Designing a minibinder against a DUF1311 domain-containing protein

A tryptophan offers the largest side chain in the binding site of our target, a DUF1311 domain-containing protein from Enterobacteriaceae. The site is mostly helical and mixes hydrophobic patches with charged residues.

The target sequence is: MMMKKIIVLVIASTFAVNVYADNTEQSFKETDTATSYVKCALYADISNIYTDKSSAVAEENAKQFRILALKHWRKANELLGNVRNGDDEIIDFATYLSSQESVAWDAHPEMNNSNSGRGNQATAAYMSENCGLLLDAAK

The starting binder, 83 residues long, is: MARRRREEVVERFVEMFFEDFGDLDENEEEIREVLRDFLSDGSLRDLKKLVDEIKDPDDEIFFKLMILALAAKAAFEVFEEEE

The predicted pose of the binder on its target:
Amino acid sequence: MMMKKIIVLVIASTFAVNVYADNTEQSFKETDTATSYVKCALYADISNIYTDKSSAVAEENAKQFRILALKHWRKANELLGNVRNGDDEIIDFATYLSSQESVAWDAHPEMNNSNSGRGNQATAAYMSENCGLLLDAAK
Amino acid sequence: MARRRREEVVERFVEMFFEDFGDLDENEEEIREVLRDFLSDGSLRDLKKLVDEIKDPDDEIFFKLMILALAAKAAFEVFEEEE
């Protein structure tokens, strides 16, 4: 079985739980952690893009979440024996980010339905997902 | 990141985008230009202006464009910070 396919399956099935106690189970946990950070990064970005006044969410938080996501995403790959190098790693990470941010966007249709409220809805999503607590705990 | 490396990665992203989103013939040239400019040195507010101005027929496609562009820009920035 190709290891690239395993990584894609892990990303696509972030809520799957396997009973096998091995590197795959740990990789799922690292991917889940990375995805939690990615969702918060999207909410932070949308909040700051679409809020006319200063957003309640600090602008630098999105980048900090994505740095944390990279750390855990790499660990997940390492646990599966995947080696990422150079431009391929950048492309793979950007693909992972895009995929998970799309899922987060689709999970919050209220951000999609209203131009005038989009920033406030993103801030609300950031708060309801406890992104501030998540960032503090990662420090 | 070296200028040549960044341009190569940007081109790979644009190709991936059009493979995933298929038929955008009417807007394709405009979308390619926006992605190239944004990934080079554009701001998030410039991307917002384009997405807000490109309406129809499918608003979901334009938000997915925004999400792809955010992801690509973020990946460049995170990797540049490591270097």

All structures and binding outcomes here are computed rather than measured. The binder lays its fourth helix along the site, from target Trp105 to target Arg74. Its first helix meets target Asp87 and Ile91, and its third meets target Ile49 and Tyr50. Each trial makes one or more replacements in the parent, the best design so far, which changes only when a variant is predicted to bind better.

Trial 1 makes Glu77Asn in the fourth helix, where the glutamate only grazes target Lys63. The predicted outcome, compared with the parent, is a wash. Asn77 has no lasting contact with the target, so there was probably little here to lose.

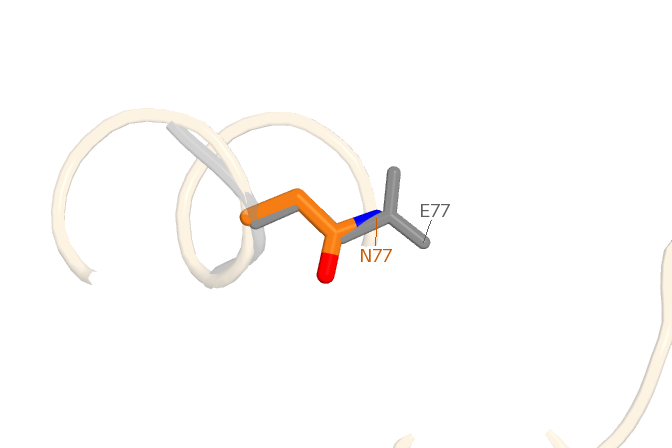
Glu77Asn is shown with the old side chain gray and the new one orange; target residues, blue in close-ups, are too distant to appear here. Only one of the repeated predictions is pictured each time, with dashes for its possible hydrogen bonds; the discussion ignores those that don't recur across predictions.

Trial 2 makes Leu70Ala, shortening a fourth-helix side chain that rests on target Asp45 and Ile49. With alanine in place, modelled binding is neither tighter nor weaker. Both contacts disappear, which suggests that a residue can sit in an interface without contributing much to it.

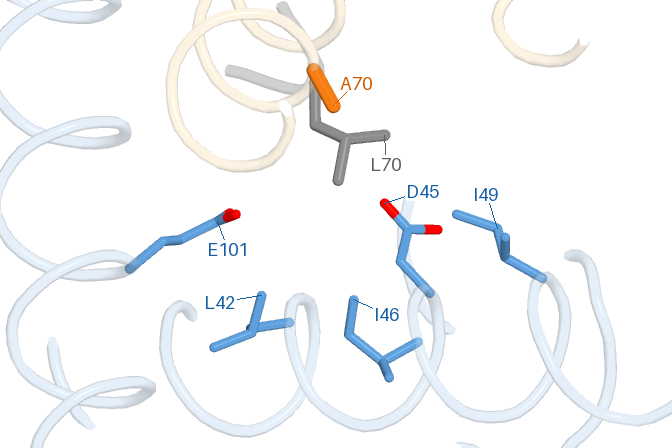
Leu70Ala is shown beside target Asp45, Ile46 and Ile49.

Trial 3 combines Val9Met, Lys48Tyr and Ala75Leu, one in each contacting helix. Val9 touches target Asp87 and Ile91, Lys48 target Ile49 and Tyr50, and Ala75 target Ala94. Relative to the parent, the set weakens the predicted association. All three positions keep their partners, and Met9 and Leu75 both add target Ile90, but binder Lys64 loses its salt bridge to target Asp106. The added bulk may shift the binder, though no single replacement can be blamed.

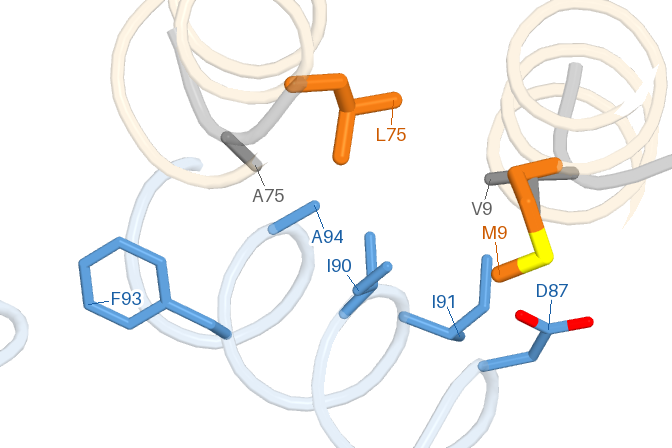
Val9Met and Ala75Leu appear with target Asp87, Ile90, Ile91 and Ala94.

Trial 4 puts Ala71Gln, Phe76His and Glu82Pro into the fourth helix. Ala71 lies against target Leu97 and Ser98, Phe76 touches target Ile90, and Glu82 pairs with target Arg74. This variant is expected to bind far worse. It cannot be placed reliably on the target, so its contacts are unknown. Crowding at position 71, lost hydrophobic packing and a helix-breaking proline are all plausible causes.

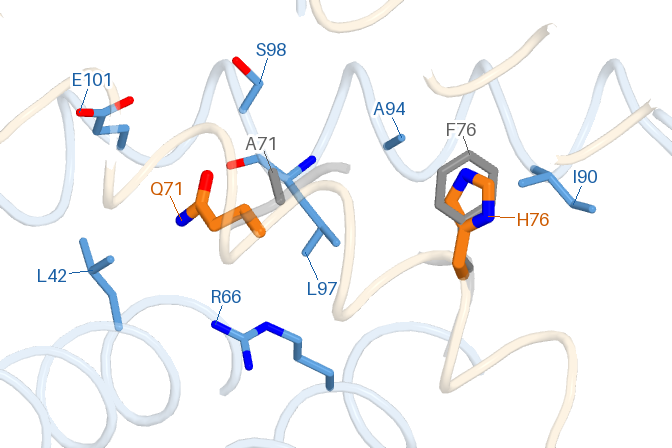
Ala71Gln and Phe76His appear with target Ile90, Leu97 and Ser98.

Trial 5 makes Arg45Ala in the third helix, at a residue with no stable partner on the target. Predicted binding holds. The alanine has no partner either, so the long charged side chain seems dispensable.

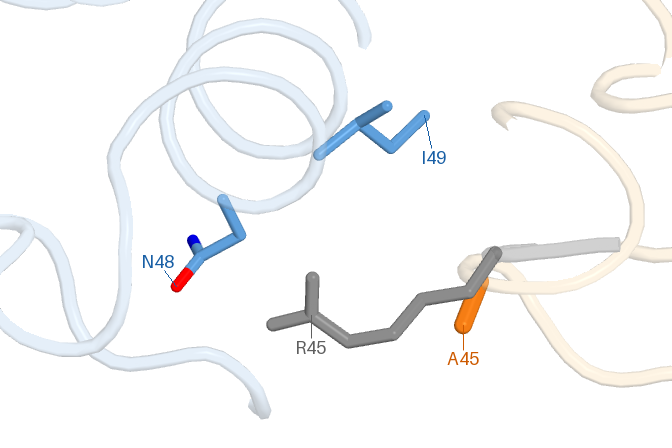
Arg45Ala is shown near target Asn48 and Ile49.

Trial 6 combines Arg12Thr, Ala71Leu and Glu82Tyr. Arg12, in the first helix, forms a salt bridge with target Asp88 and leans on target Ile91; Ala71 faces target Leu97 and Ser98, and Glu82 target Arg74. The computed outcome against the parent is a large loss. Again no trustworthy bound arrangement emerges. Like trial 4, this set enlarges Ala71 and removes the charge of Glu82, so suspicion falls on both.

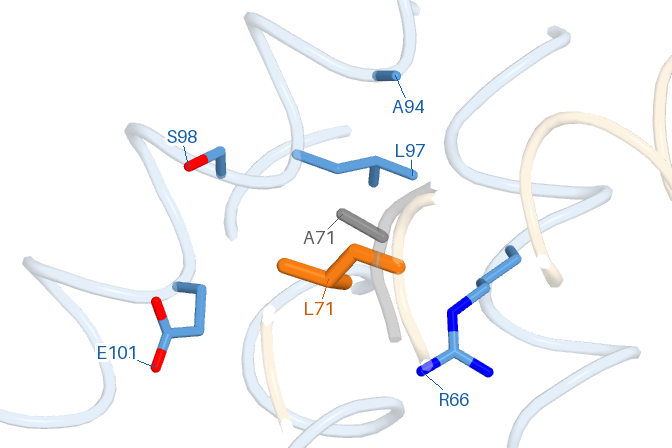
Ala71Leu is shown among target Ala94, Leu97 and Ser98.

Trial 7 pairs Ile67Met with Glu81Leu in the fourth helix. Binder Ile67 sits against target Glu101, Ser102 and Trp105, while Glu81 forms a salt bridge with target Lys63. Once both are introduced, the binder is predicted to be neither tighter nor weaker. Met67 keeps the old partners and reaches target Leu42, whereas Leu81 loses touch with the target. The effects may cancel, or both may be small.

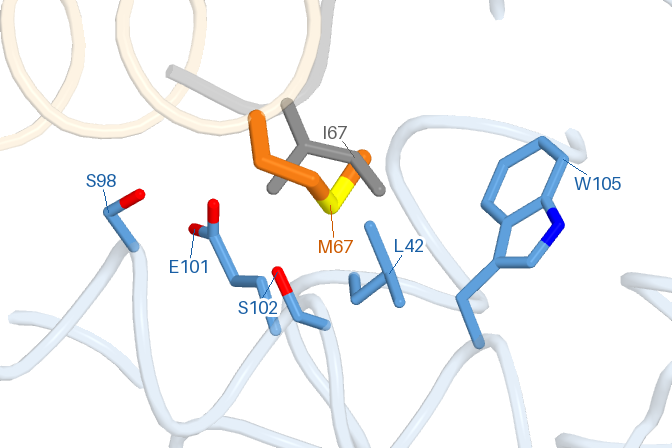
Ile67Met appears with target Leu42, Glu101, Ser102 and Trp105.

Trial 8 makes Arg12Lys and Phe79Met. Arg12 meets target Asp88 and Ile91, and Phe79, late in the fourth helix, nestles among target Leu70, Glu89, Ile90 and Phe93. The pair leaves the modelled association essentially unaltered. Lys12 keeps the packing but loses the salt bridge, and Met79 touches everything the ring did. A flexible hydrophobic chain can apparently stand in for the aromatic one.

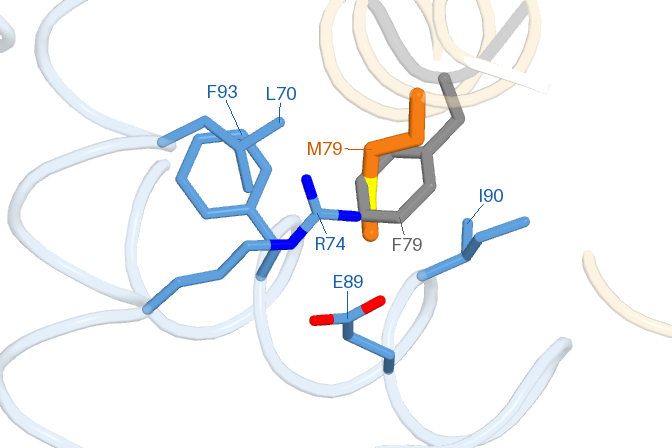
Phe79Met is shown among target Leu70, Glu89, Ile90 and Phe93.

Trial 9 makes Glu77Ser, returning to the glutamate that brushes target Lys63. The variant is expected to bind about as well as the parent. Ser77 forms a hydrogen bond to that lysine, but such a bond may gain little over the ones both groups can make with water.

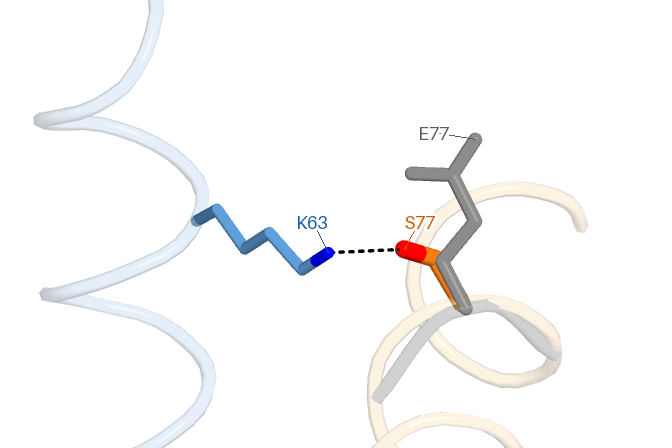
Glu77Ser is shown beside target Lys63.

Trial 10 combines Leu44Lys in the third helix with Phe63Gln in the fourth. Leu44 touches target Ile49, and Phe63 lies against target Trp105 and Arg118. Predicted binding improves, and this variant becomes the parent. Lys44 keeps the old contact and adds a salt bridge to target Asp45, despite nearing the positive target Arg66. Gln63 stays on the tryptophan and hydrogen-bonds to target Asp106 and Asn112, while binder Phe62 settles against target Trp105 and Arg118. Both replacements seem to suit the mixed surface, offering a carbon stem for packing and a polar tip, but their shares cannot be separated.

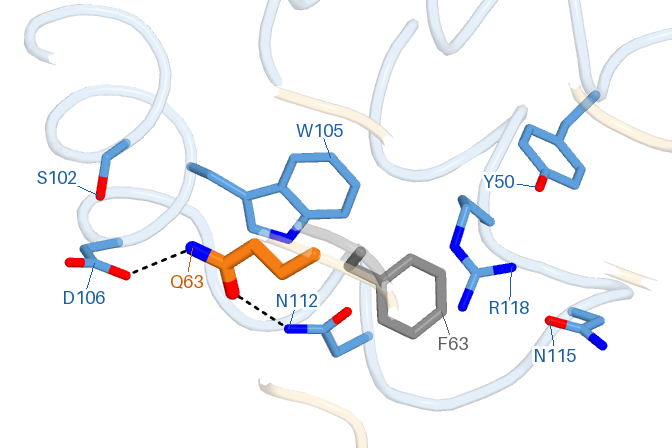
Phe63Gln appears with target Trp105, Asp106, Asn112 and Arg118.

Trial 11 makes Lys44Ala, Glu81Ser and Glu82Asp, whose old side chains form salt bridges with target Asp45, Lys63 and Arg74, respectively. Compared with the new parent, the predicted outcome is a loss. Asp82 keeps its bridge, but Ala44 touches only target Ile49, and Ser81 scarcely reaches target Lys63. Since removing Glu81 was tolerated in trial 7, losing Lys44 is the likelier cause, though it is not tested alone.

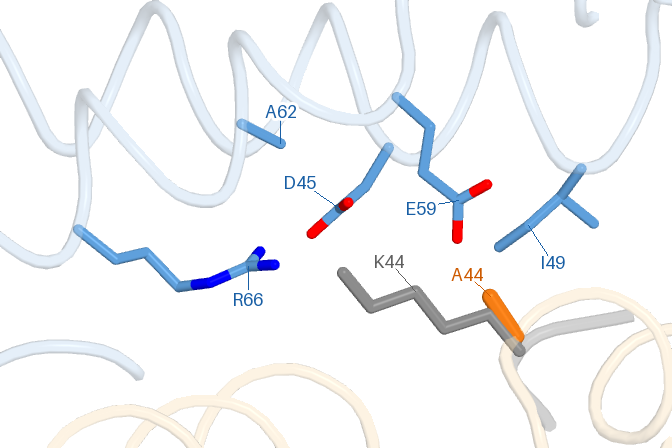
Lys44Ala is shown with target Asp45, Ile49 and Arg66.

Trial 12 makes Lys48Tyr alone, where the lysine stretches across target Ile49 and Tyr50. Once tyrosine is introduced, the design becomes a weaker binder in the prediction. Tyr48 keeps only target Tyr50, so in this parent the rigid ring may cover the patch less well than the flexible chain.

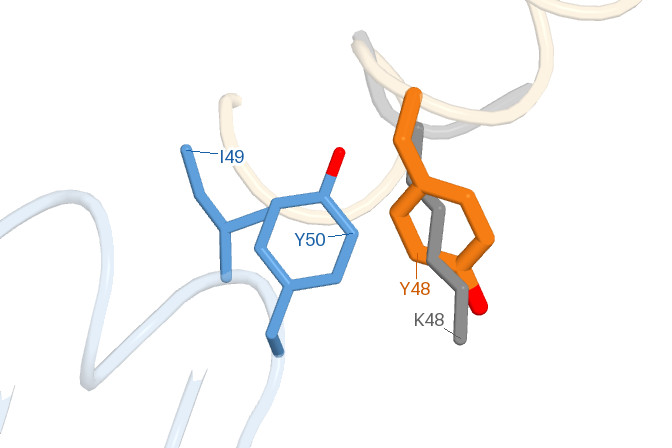
Lys48Tyr is shown beside target Ile49 and Tyr50.

Trial 13 puts Ile67Gln, Ala71Tyr and Val78Tyr along the fourth helix. Binder Ile67 touches target Ser98, Glu101, Ser102 and Trp105; Ala71 touches target Leu97 and Ser98; and Val78 touches target Arg66, Ile67 and Leu70. Relative to the parent, the set greatly weakens the computed association. The complex is too uncertain for contacts to be read. Large rings on a closely packed helix face probably do not fit, and the polar glutamine may add to the cost.

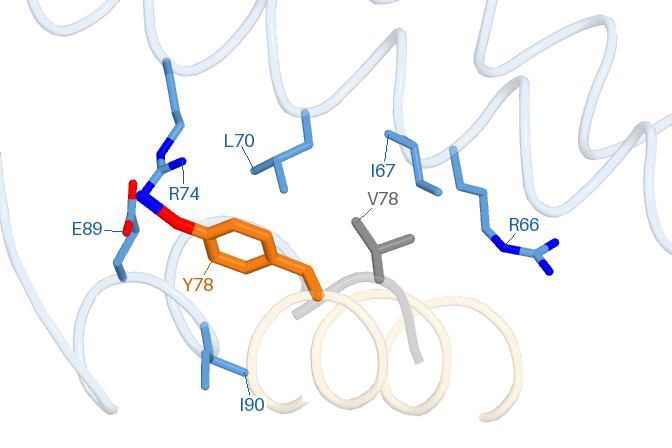
Val78Tyr appears with target Arg66, Ile67 and Leu70.

Trial 14 makes Phe62Leu early in the fourth helix, where the ring meets target Tyr50, Trp105 and Arg118. The variant is predicted to bind about equally well. Leu62 loses the tyrosine but keeps the other partners, suggesting that aromatic character is not essential here.

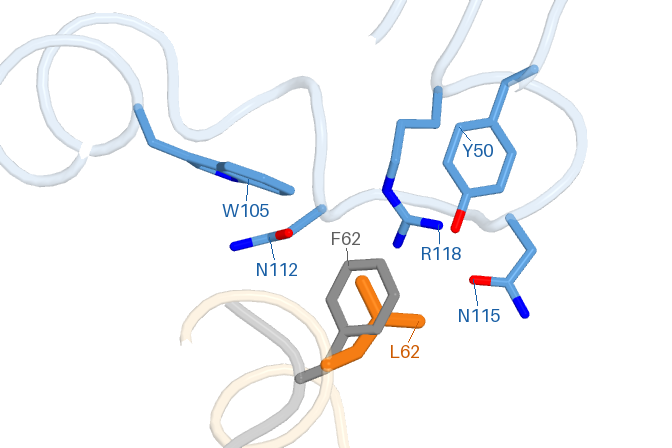
Phe62Leu is shown with target Tyr50, Trp105 and Arg118.

Trial 15 pairs Arg45Lys with Ala74Glu. In this parent Arg45 hydrogen-bonds to the backbone of target Asn48, and Ala74, in the fourth helix, touches target Arg66. Modelled binding holds. Lys45 preserves the hydrogen bond. Glu74 forms a salt bridge with target Arg66 but also approaches target Asp45 and Glu101, so repulsion may offset the attraction.

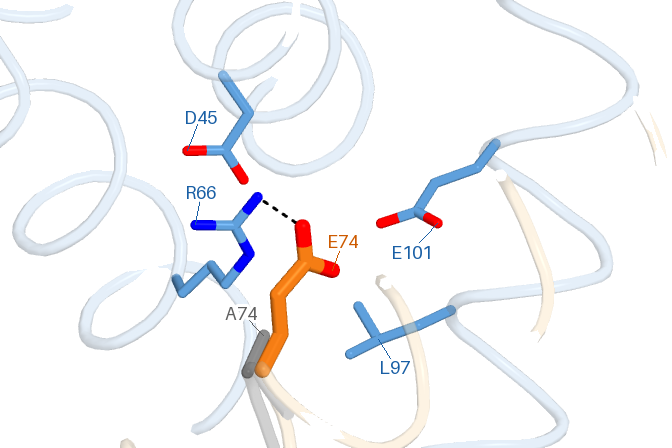
Ala74Glu appears with target Asp45, Arg66 and Glu101.

Trial 16 makes Leu70Tyr, at the binder leucine that now rests only on target Asp45. The predicted outcome against the parent is a loss. Tyr70 gains no partner, while binder Phe62 leaves target Trp105 and binder Asp59 leaves target Asn112. As alanine was tolerated here, the likely trouble is excess bulk disturbing the fit elsewhere.

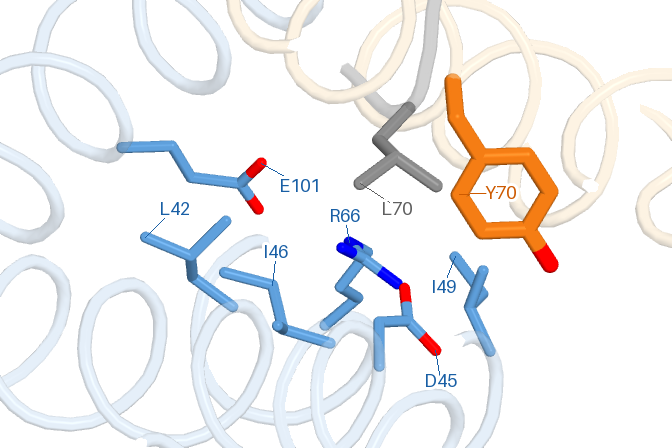
Leu70Tyr is shown among target Leu42, Asp45, Ile46 and Ile49.

Trial 17 makes Ala74Gly, removing the methyl group that touches target Arg66. With glycine in place, the design is predicted to bind more tightly and becomes the parent. Gly74 only skims target Arg66 and Leu97, and binder Met66 regains a contact with target Tyr50. The helix may settle differently, but the larger glutamate was tolerated in trial 15, and the contacts do not fully explain the gain.

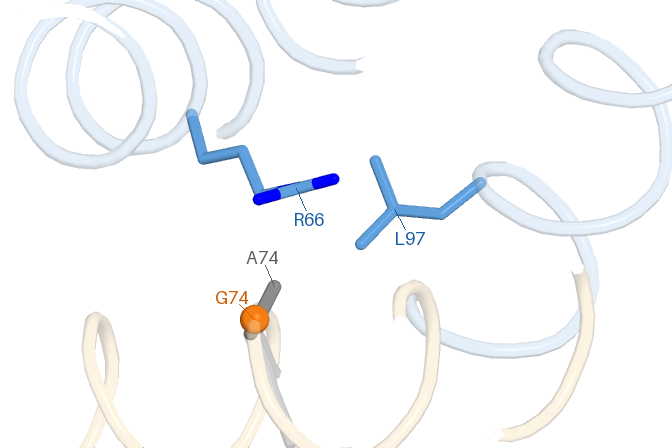
Ala74Gly is shown beside target Arg66 and Leu97.

Trial 18 combines Glu8Arg and Val9Leu in the first helix with Lys48Tyr. In the parent, Glu8 has no steady partner, Val9 touches target Asp87, and Lys48 spans target Ile49 and Tyr50. The set strengthens the predicted association and is carried forward. Arg8 forms a salt bridge with target Asp87, Leu9 extends to target Ile90 and Ile91, and Tyr48 retains both of the lysine's partners, although Arg12 loses its bridge to target Asp88. Because Lys48Tyr fared worse alone in an earlier parent, the first-helix changes are the likelier source of the gain, but neither is isolated.

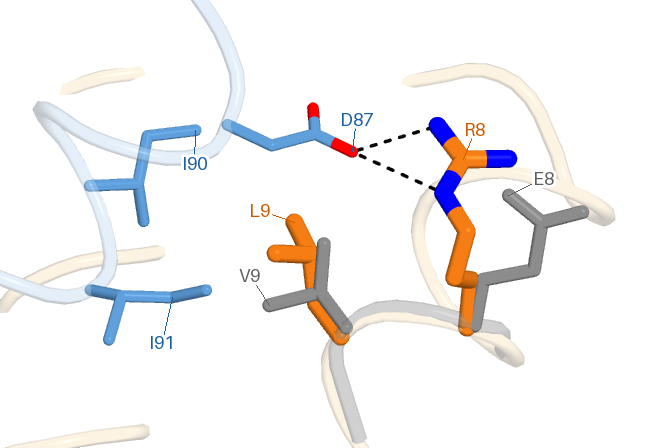
Val9Leu and Glu8Arg appear with target Asp87, Ile90 and Ile91.

The best design overall carries Glu8Arg, Val9Leu, Leu44Lys, Lys48Tyr, Phe63Gln and Ala74Gly. It is predicted to bind far better than the start, with a confidently modelled interface.

Its sequence is: MARRRRERLVERFVEMFFEDFGDLDENEEEIREVLRDFLSDGSKRDLYKLVDEIKDPDDEIFQKLMILALAAKGAFEVFEEEE

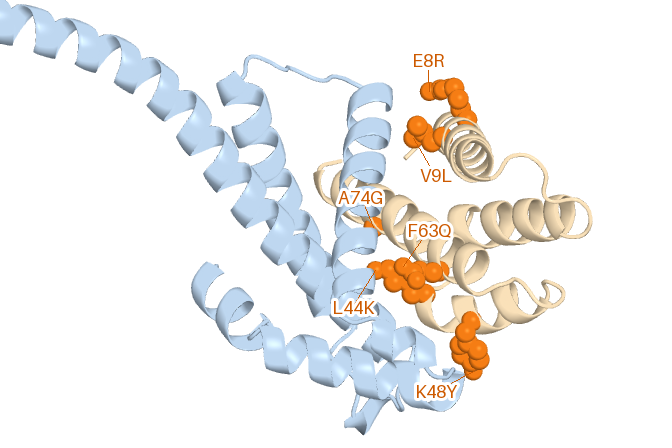
The whole final complex shows the target in pale blue, the binder in pale orange, and side chains that differ from the start as orange spheres.

For this target, the predictions favor a closely fitting fourth helix with small residues in the middle and hydrophobic ones on either side. Binder Ala71, Gly74 and Ala75 form that middle, over target Ala94, Leu97 and Ser98. Binder Phe62, Met66 and Ile67 gather around target Trp105, while Val78 and Phe79 cover the patch around target Leu70. Leucine at position 62 and methionine at 67 or 79 appear acceptable.

Around this core, the predictions favor matched polar partners: Gln63 for target Asp106 and Asn112, Lys44 for target Asp45, Arg8 for target Asp87, and an acidic residue at 82 for target Arg74. Leu9 adds packing on target Ile90 and Ile91. These preferences come from combined replacements, so individual credit is uncertain. Binder positions 45 and 77 tolerate the changes tried, and tyrosine at 48 has no demonstrated benefit of its own.

The predictions argue against a bulky ring at binder position 70 and, most strongly, against combinations that enlarge Ala71, each of which brings a large loss in modelled binding.